The target was a DUF1893 domain-containing protein from the TACK group.

Target sequence: MLKNDLSFVIVKNGEILFESREGGVRKILETVRDHGQKLVNSALADKVVGKAVMLIALKVGFDSIYAKILSKSALDIASKANKSLVFDEVVESILNKDGTDICPFEKSVKFVEDPEIAYNILCKMVFK

Starting nanobody binder, numbered sequentially along the chain: QVQLQESGGGLVQAGGSLRLSCAASGRTSIIRTVGWFRQAPGKEREFVTAIYLPLGTTNYADSVKGRFTISRDNAKNTAYLQMNSLKPEDTAVYYCAGARRGVLGLPGAFDYWGQGTQVTVSS

Computed backbone of the complex, before any changes:
């Protein structure tokens, strides 16, 4: 599904549109900002999918999501939205780089379920 | 090797109920997700519901929400589909499917399929 050195890949009509070794919410938001409508009806394969990434995916209109590691909250959001999803493992939460606390992006959308609202919050955090 | 066998289909009047069973045999420990799909004559097979076995997380097609419930009995290696408030539109062959990974709503990711059981809802 996803090469070991890649963080995420976007595929459309069986072809790779984008791939990145750099992961996280910032890189996905930059990709969405730069390529917008090209991403509609594509598939996202990502090593780590939390609630923030899931809400971005719902806002963008990815047809399906493939996650190696999926947070419980991302699974719940995908379930409620009837989103097509394949995943290998579920974890309780997505942690920051140091592993000392919950990822700041996950905190920022903890009580958000609307993809558009989540996208706006996350963009403000990333693109100040 | 995994084998899936559906049972419990039949003829029922609109508004009635049926419970389908999906018995798994063989190497059942490799199954992480069980799903139900259906196919009416002349239509493509469509997703009905799935359950991710480790956590019990479910999802449902909009057309069946509130009327259908998926459940499981892990000791019996059996999943169930309780169908209430049945409508003529629910008439189809119902298939049980199993996947080795977590899967919600994507039929191509299911590895094992039963032979199907007919459900017919009369008006």
């Amino acid at each position: 599904m996803l090469k070991n050195d890649l963080s995420f890949v976007i595929v459309k009509n069986g072809e790779i549109l984008f791939e990145s070794r750099e992961g996280g919410v910032r890189k996905i938001l930059e990709t969405v900002r730069d390529h917008g409508q090209k991403l509609v009806n594509s598939a996202l394969a990502d090593k780590v999918v939390g609630k923030a990434v899931m809400l971005i995916a719902l806002k963008v209109g990815f047809d399906s999501i493939y996650a190696k590691i999926l947070s419980k909250s991302a699974l719940d959001i995908a379930s409620k939205a009837n989103k097509s999803l394949v995943f290998d493992e579920v974890v309780e939460s997505i942690l920051n780089k140091d592993g000392t606390d919950i990822c700041p992006f996950e905190k920022s959308v903890k009580f958000v379920e609307d993809p558009e609202i989540a996208y706006n919050i996350l963009c403000k955090m990333v693109f100040k | 090797q995994v084998q899936l066998q559906e049972s419990g289909g039949g003829l029922v009047q609109a508004g009635g109920s049926l419970r389908l069973s999906c018995a798994a045999s063989g190497r059942t420990s490799i199954i992480r997700t069980v799903g139900w799909f259906r196919q009416a004559p002349g239509k493509e097979r469509e997703f009905v519901t799935a359950i991710y076995l480790p956590l019990g997380t479910t999802n449902y097609a909009d057309s069946v929400k509130g009327r259908f419930t998926i459940s499981r009995d892990n000791a019996k290696n059996t999943a169930y589909l309780q169908m209430n408030s049945l409508k003529p539109e629910d008439t189809a062959v119902y298939y049980c499917a199993g996947a080795r990974r977590g899967v919600l709503g994507l039929p191509g990711a299911f590895d094992y399929w039963g032979q199907g059981t007919q459900v017919t809802v009369s008006s």

All structures and binding effects reported here were computed, not measured.

The first variant put alanine in place of binder Tyr52, which packed on target Phe87 and Val90, and valine in place of Thr58, whose backbone hydrogen-bonded to target Ser79. The pair was predicted to weaken binding greatly. Val58 kept that bond, but Ala52 only grazed Phe87, suggesting that this hydrophobic patch needed more cover.

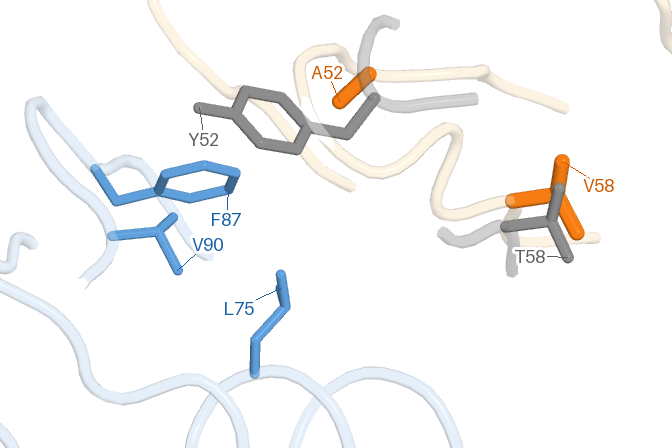
Alanine at 52 and valine at 58 near target Leu75, Phe87 and Val90, with old side chains gray, new ones orange and target residues blue. Here and below, any dashes link polar atoms that lie close in one sampled model; the discussion ignores those that don't recur across predictions.

Arginine was tried in place of Asn59, which lay against target Ser79, with threonine in place of Gly105, which grazed target Ser84. The computed binding outlook was negative. Both formed new hydrogen bonds, but binder Thr58 and Tyr60 lost backbone bonds to the target, possibly offsetting the gain.

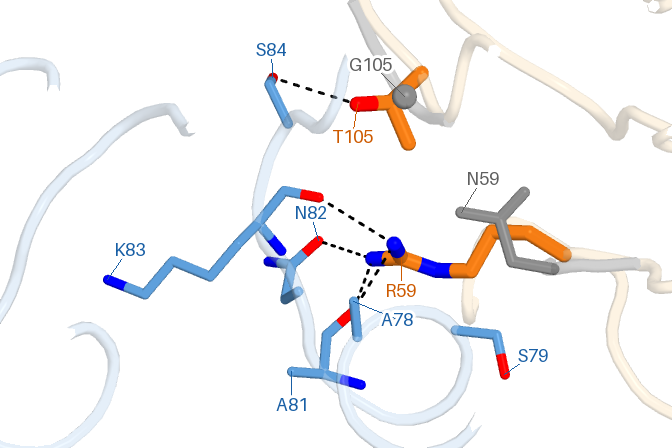
Arginine at 59 and threonine at 105 beside target Ser79, Asn82, Lys83 and Ser84.

Tyrosine in place of Arg32, which had no stable contact, accompanied histidine in place of Tyr52. A large loss of affinity was predicted. Tyr32 reached target Phe87 and Val90, but the smaller, more polar His52 retained only Phe87, probably covering the patch less well.

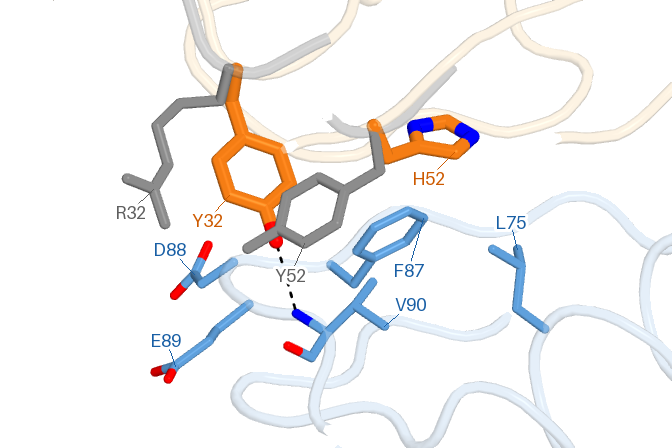
Tyrosine at 32 and histidine at 52 near target Phe87 and Val90, with the earlier binder superimposed on the new pose.

Methionine went in place of the non-contacting Arg32, and leucine in place of Gly105, at the edge of target Ser84. The modelled binder was a looser partner. Met32 made no stable contact, while Leu105 packed on target Asn82, Lys83 and Ser84, a polar loop that may suit a hydrocarbon side chain poorly.

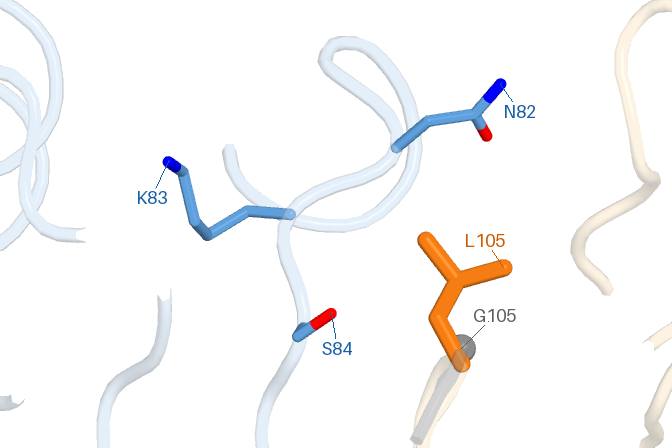
Leucine at 105 beside target Asn82, Lys83 and Ser84.

Isoleucine in place of Tyr52 was combined with lysine in place of Gly102, which shared a backbone hydrogen bond with target Phe87. Predictions put this variant far below the current lead, still the starting design. No reliable binding pose emerged, leaving the cause unresolved.

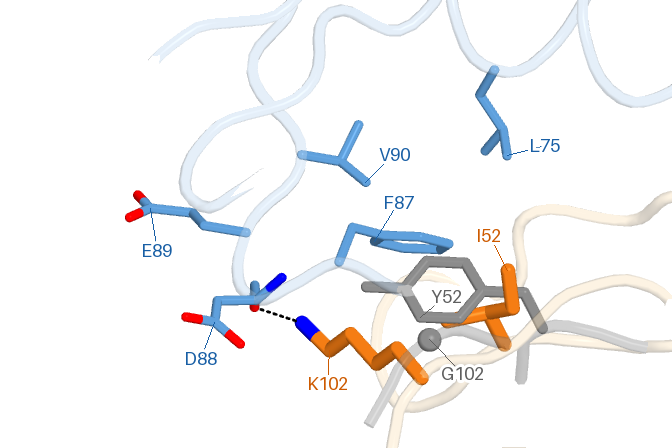
Isoleucine at 52 and lysine at 102, with target Leu75, Phe87 and Val90.

The same two contacts with target Phe87 were probed with leucine in place of Tyr52 and serine in place of Gly102. Much weaker binding was predicted. The pose was again uncertain, so neither mutation could be singled out.

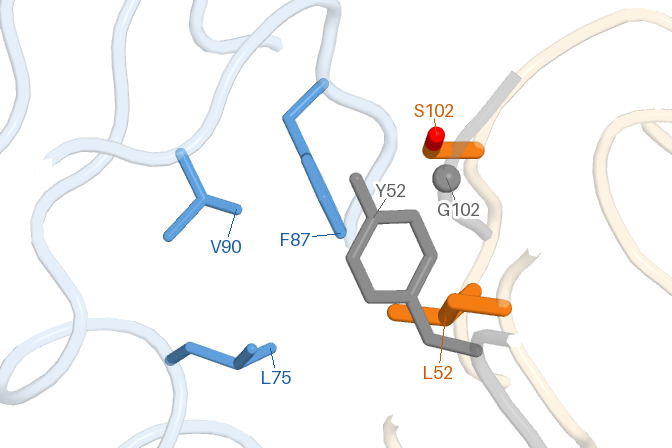
Leucine at 52 and serine at 102, with target Leu75, Phe87 and Val90.

Arginine in place of Gly105 came with asparagine in place of Leu106, which packed on target Ser84. The predicted outlook was positive, and this variant became the current lead. Arg105 packed on and hydrogen-bonded to target Asn82, while Asn106 lay against target Val86. A long side chain with a polar tip plausibly suited the loop, although the two effects were not separated.

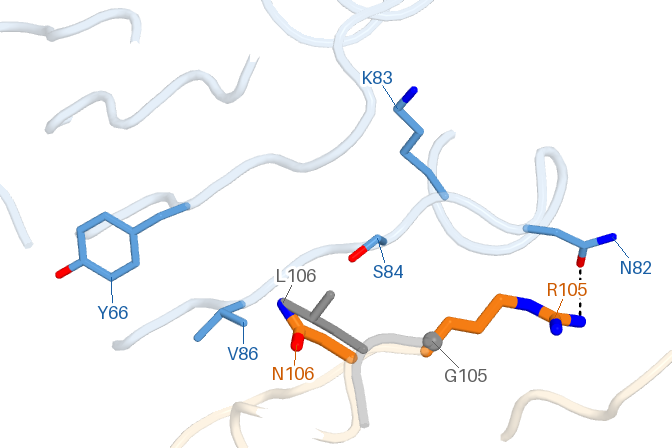
Arginine at 105 and asparagine at 106 near target Tyr66, Asn82, Ser84 and Val86.

Glutamate was introduced in place of Gly102 and aspartate in place of Leu104, which packed on target Leu75, Ala78, Ser79 and Leu85 and hydrogen-bonded to the Leu85 backbone. Computed affinity fell far below that of the current lead. The pose changed, and neither acid held a contact. Burying a charge in the largely hydrophobic site of Leu104 was probably costly.

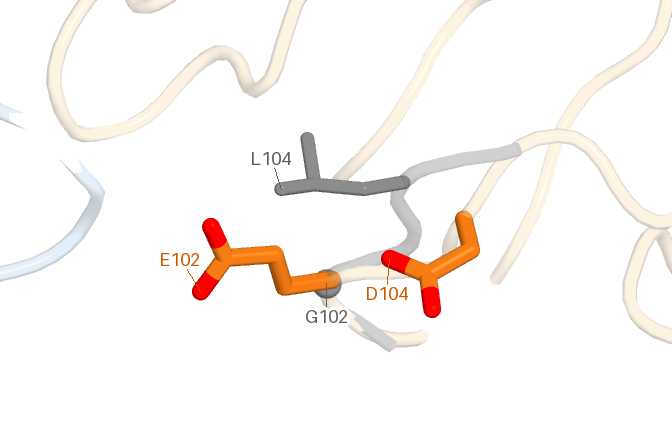
Glutamate at 102 and aspartate at 104, with the earlier binder superimposed on the new pose and no target residue near enough to draw.

Tryptophan in place of Tyr52, over target Phe87 and Val90, was paired with leucine in place of Thr58, now only brushing target Ser79. A much looser complex was predicted. Leu58 made no stable contact. Trp52 added target Glu89, but binder Leu55, Leu104 and Asn106 each lost a contact, perhaps because the larger ring displaced the loops.

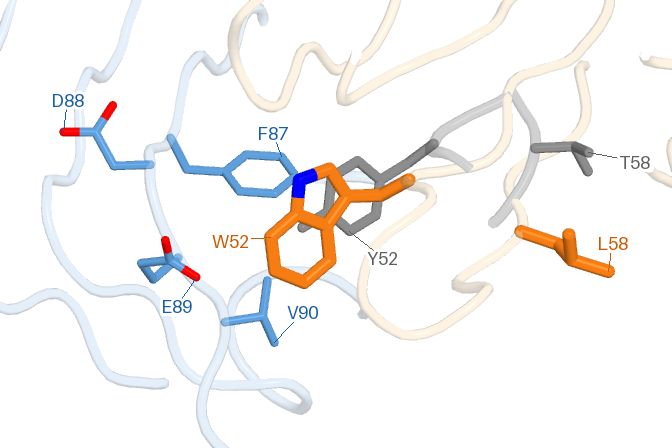
Tryptophan at 52 and leucine at 58, with target Phe87, Glu89 and Val90.

Phenylalanine in place of Tyr52 and tryptophan in place of Gly102 again altered two partners of target Phe87. The variant was computed to fall far below the current lead. Trp102 kept the backbone bond and spread across target residues 87 to 90, while Phe52 exchanged Val90 for Leu75. Binder Leu55 and Thr57 lost their packing, suggesting that the added bulk pushed CDR2 aside.

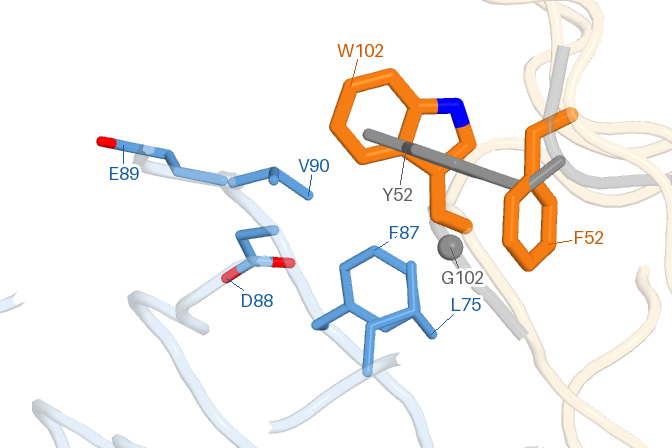
Phenylalanine at 52 and tryptophan at 102 near target Leu75 and residues 87 to 90.

Tyrosine went in place of Asn59, which grazed target Ser79 and Asn82, and isoleucine in place of Arg101, which packed on target Met1 and Val86 and formed a salt bridge with Asp88. These mutations were expected to weaken binding sharply. Tyr59 reached target Leu75 and Ile101 kept Val86, but the salt bridge was gone, a likely contributor.

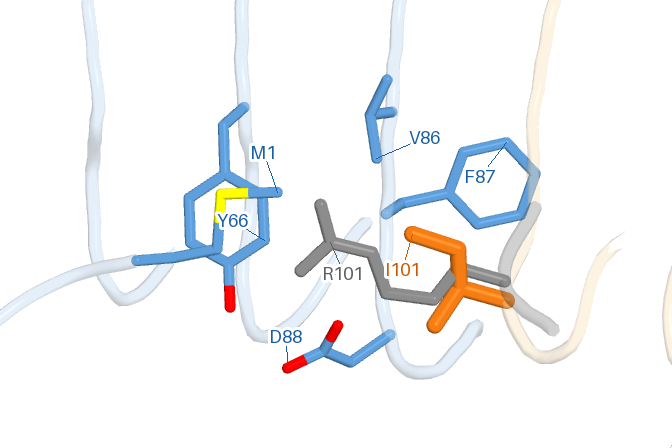
Isoleucine at 101 near target Met1, Val86 and Asp88.

Serine in place of Arg32 and tyrosine in place of Phe110 changed two residues without stable target contacts. The modelled outlook was negative. Neither gained a contact, and binder Asn106 left target Val86; the contacts offered little explanation.

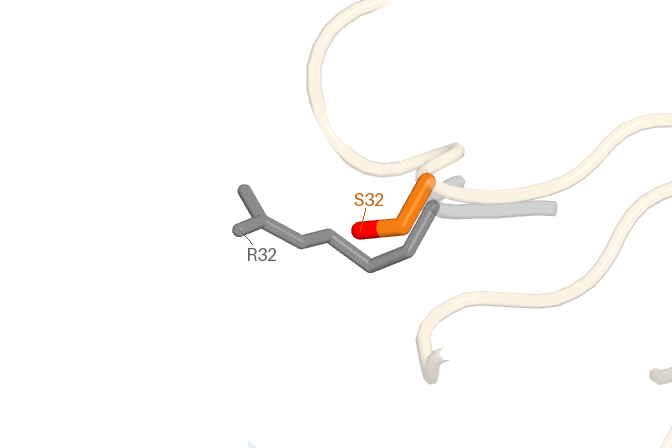
Serine at 32, with no target residue near enough to draw.

Isoleucine was placed at both Leu104, which lay between target Leu75 and Leu85, and Pro107, which had no stable contact. A gain in affinity was predicted, making this the current lead. Ile104 kept the backbone bond to Leu85 and traded Leu75 for target Asn82 and Lys83, while Ile107 made no stable contact. Either a better fit at 104 or an altered loop shape could have been responsible.

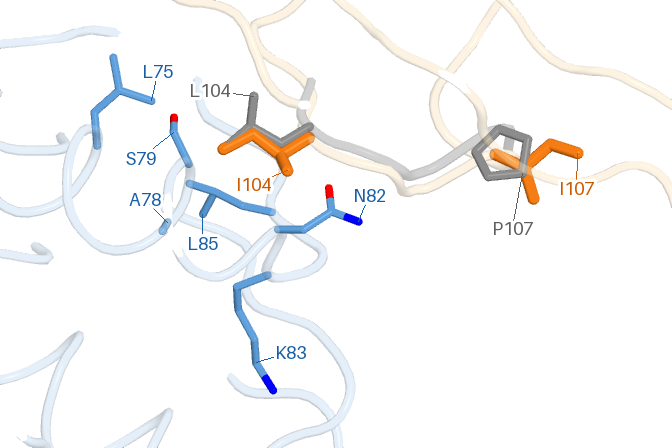
Isoleucine at 104 and 107, with target Leu75, Ala78, Ser79, Asn82, Lys83 and Leu85.

Leucine was restored in place of Ile104, which touched target residues from Ala78 to Leu85, alongside tyrosine in place of the non-contacting Phe110. The target was predicted to find this a looser partner. Leu104 regained target Leu75 but lost Asn82 and Lys83. Tyr110, still without contacts, had already appeared in an unfavorable pair, so the reversion was not necessarily the cause.

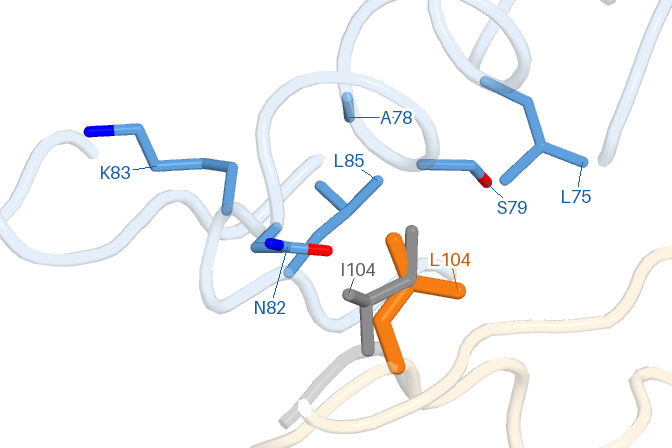
Leucine at 104 among target Leu75, Ala78, Ser79 and Leu85.

Lysine in place of Arg32, now grazing target Asp88, came with tryptophan in place of Asn106, which hydrogen-bonded to target Tyr66 and packed on Val86. Calculations placed the variant below the current lead. Lys32 had no stable contact and Trp106 kept only Val86, so the missing hydrogen bond may have mattered.

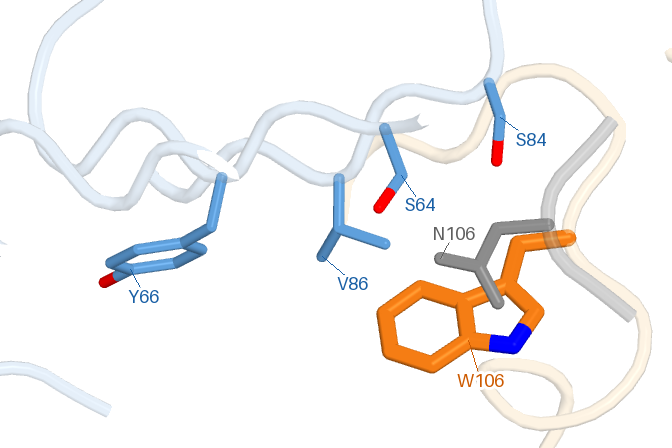
Tryptophan at 106 near target Tyr66, Ser84 and Val86.

Serine was tried in place of Asn59, which touched target Ser79 and hydrogen-bonded to Asn82, with lysine in place of Arg105, which contacted the Asn82 backbone and Ser84. The pair was predicted to strengthen binding and became the current lead. Ser59 stayed on Ser79, Lys105 packed on Asn82 and Ser84, and binder Lys65 gained a hydrogen bond to the backbone of target Lys80. Smaller side chains may have let the framework settle closer.

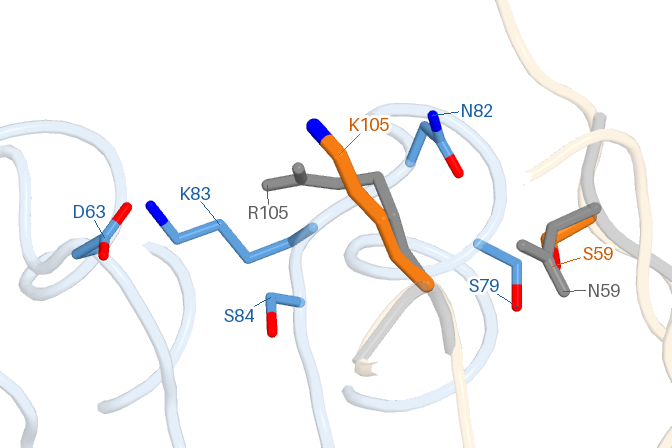
Serine at 59 and lysine at 105 near target Ser79, Asn82 and Ser84.

Aspartate went in place of Thr58, which skimmed target Ser79, and valine in place of Ile104, which packed on target Ala78, Ser79, Asn82 and Leu85. The computed outlook was about neutral, and the current lead was retained. Asp58 remained peripheral, while Val104 lost Ala78 but kept the rest, including the backbone bond, suggesting that a smaller branched residue sufficed.

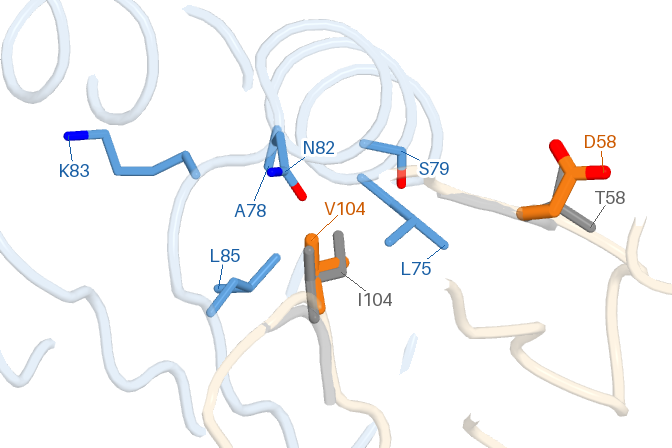
Aspartate at 58 and valine at 104, with target Ala78, Ser79, Asn82 and Leu85.

The best design overall carried Ser59, Ile104, Lys105, Asn106 and Ile107. It was predicted to bind far better than the starting design, with a confidently modelled interface.

Final sequence: QVQLQESGGGLVQAGGSLRLSCAASGRTSIIRTVGWFRQAPGKEREFVTAIYLPLGTTSYADSVKGRFTISRDNAKNTAYLQMNSLKPEDTAVYYCAGARRGVIKNIGAFDYWGQGTQVTVSS

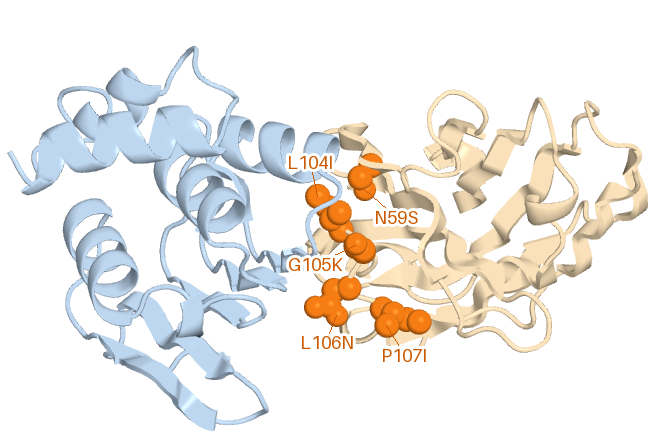
The final complex, with the target pale blue, the binder pale orange and side chains differing from the start as orange spheres.

The predictions favored a binder whose CDR3 paired with the target strand through backbone hydrogen bonds, from Gly102 to target Phe87 and from residue 104 to target Leu85. Position 104 suited a branched hydrophobic residue, isoleucine or valine. Binder Tyr52 and Leu55 covered the target patch around Phe87 and Val90, and Arg101 supplied a positive charge opposite target Asp88. The target's polar rim was best met by lysine or arginine at 105, asparagine at 106 and serine at 59.

The predictions argued against replacing Tyr52 or Gly102, placing an acid at 104, removing the charge at 101, or installing large side chains at 59 or tryptophan at 106. Variants that altered Arg32 or Phe110 also fared worse despite those residues' scant contacts. Because every variant carried two mutations, these preferences remained inferences.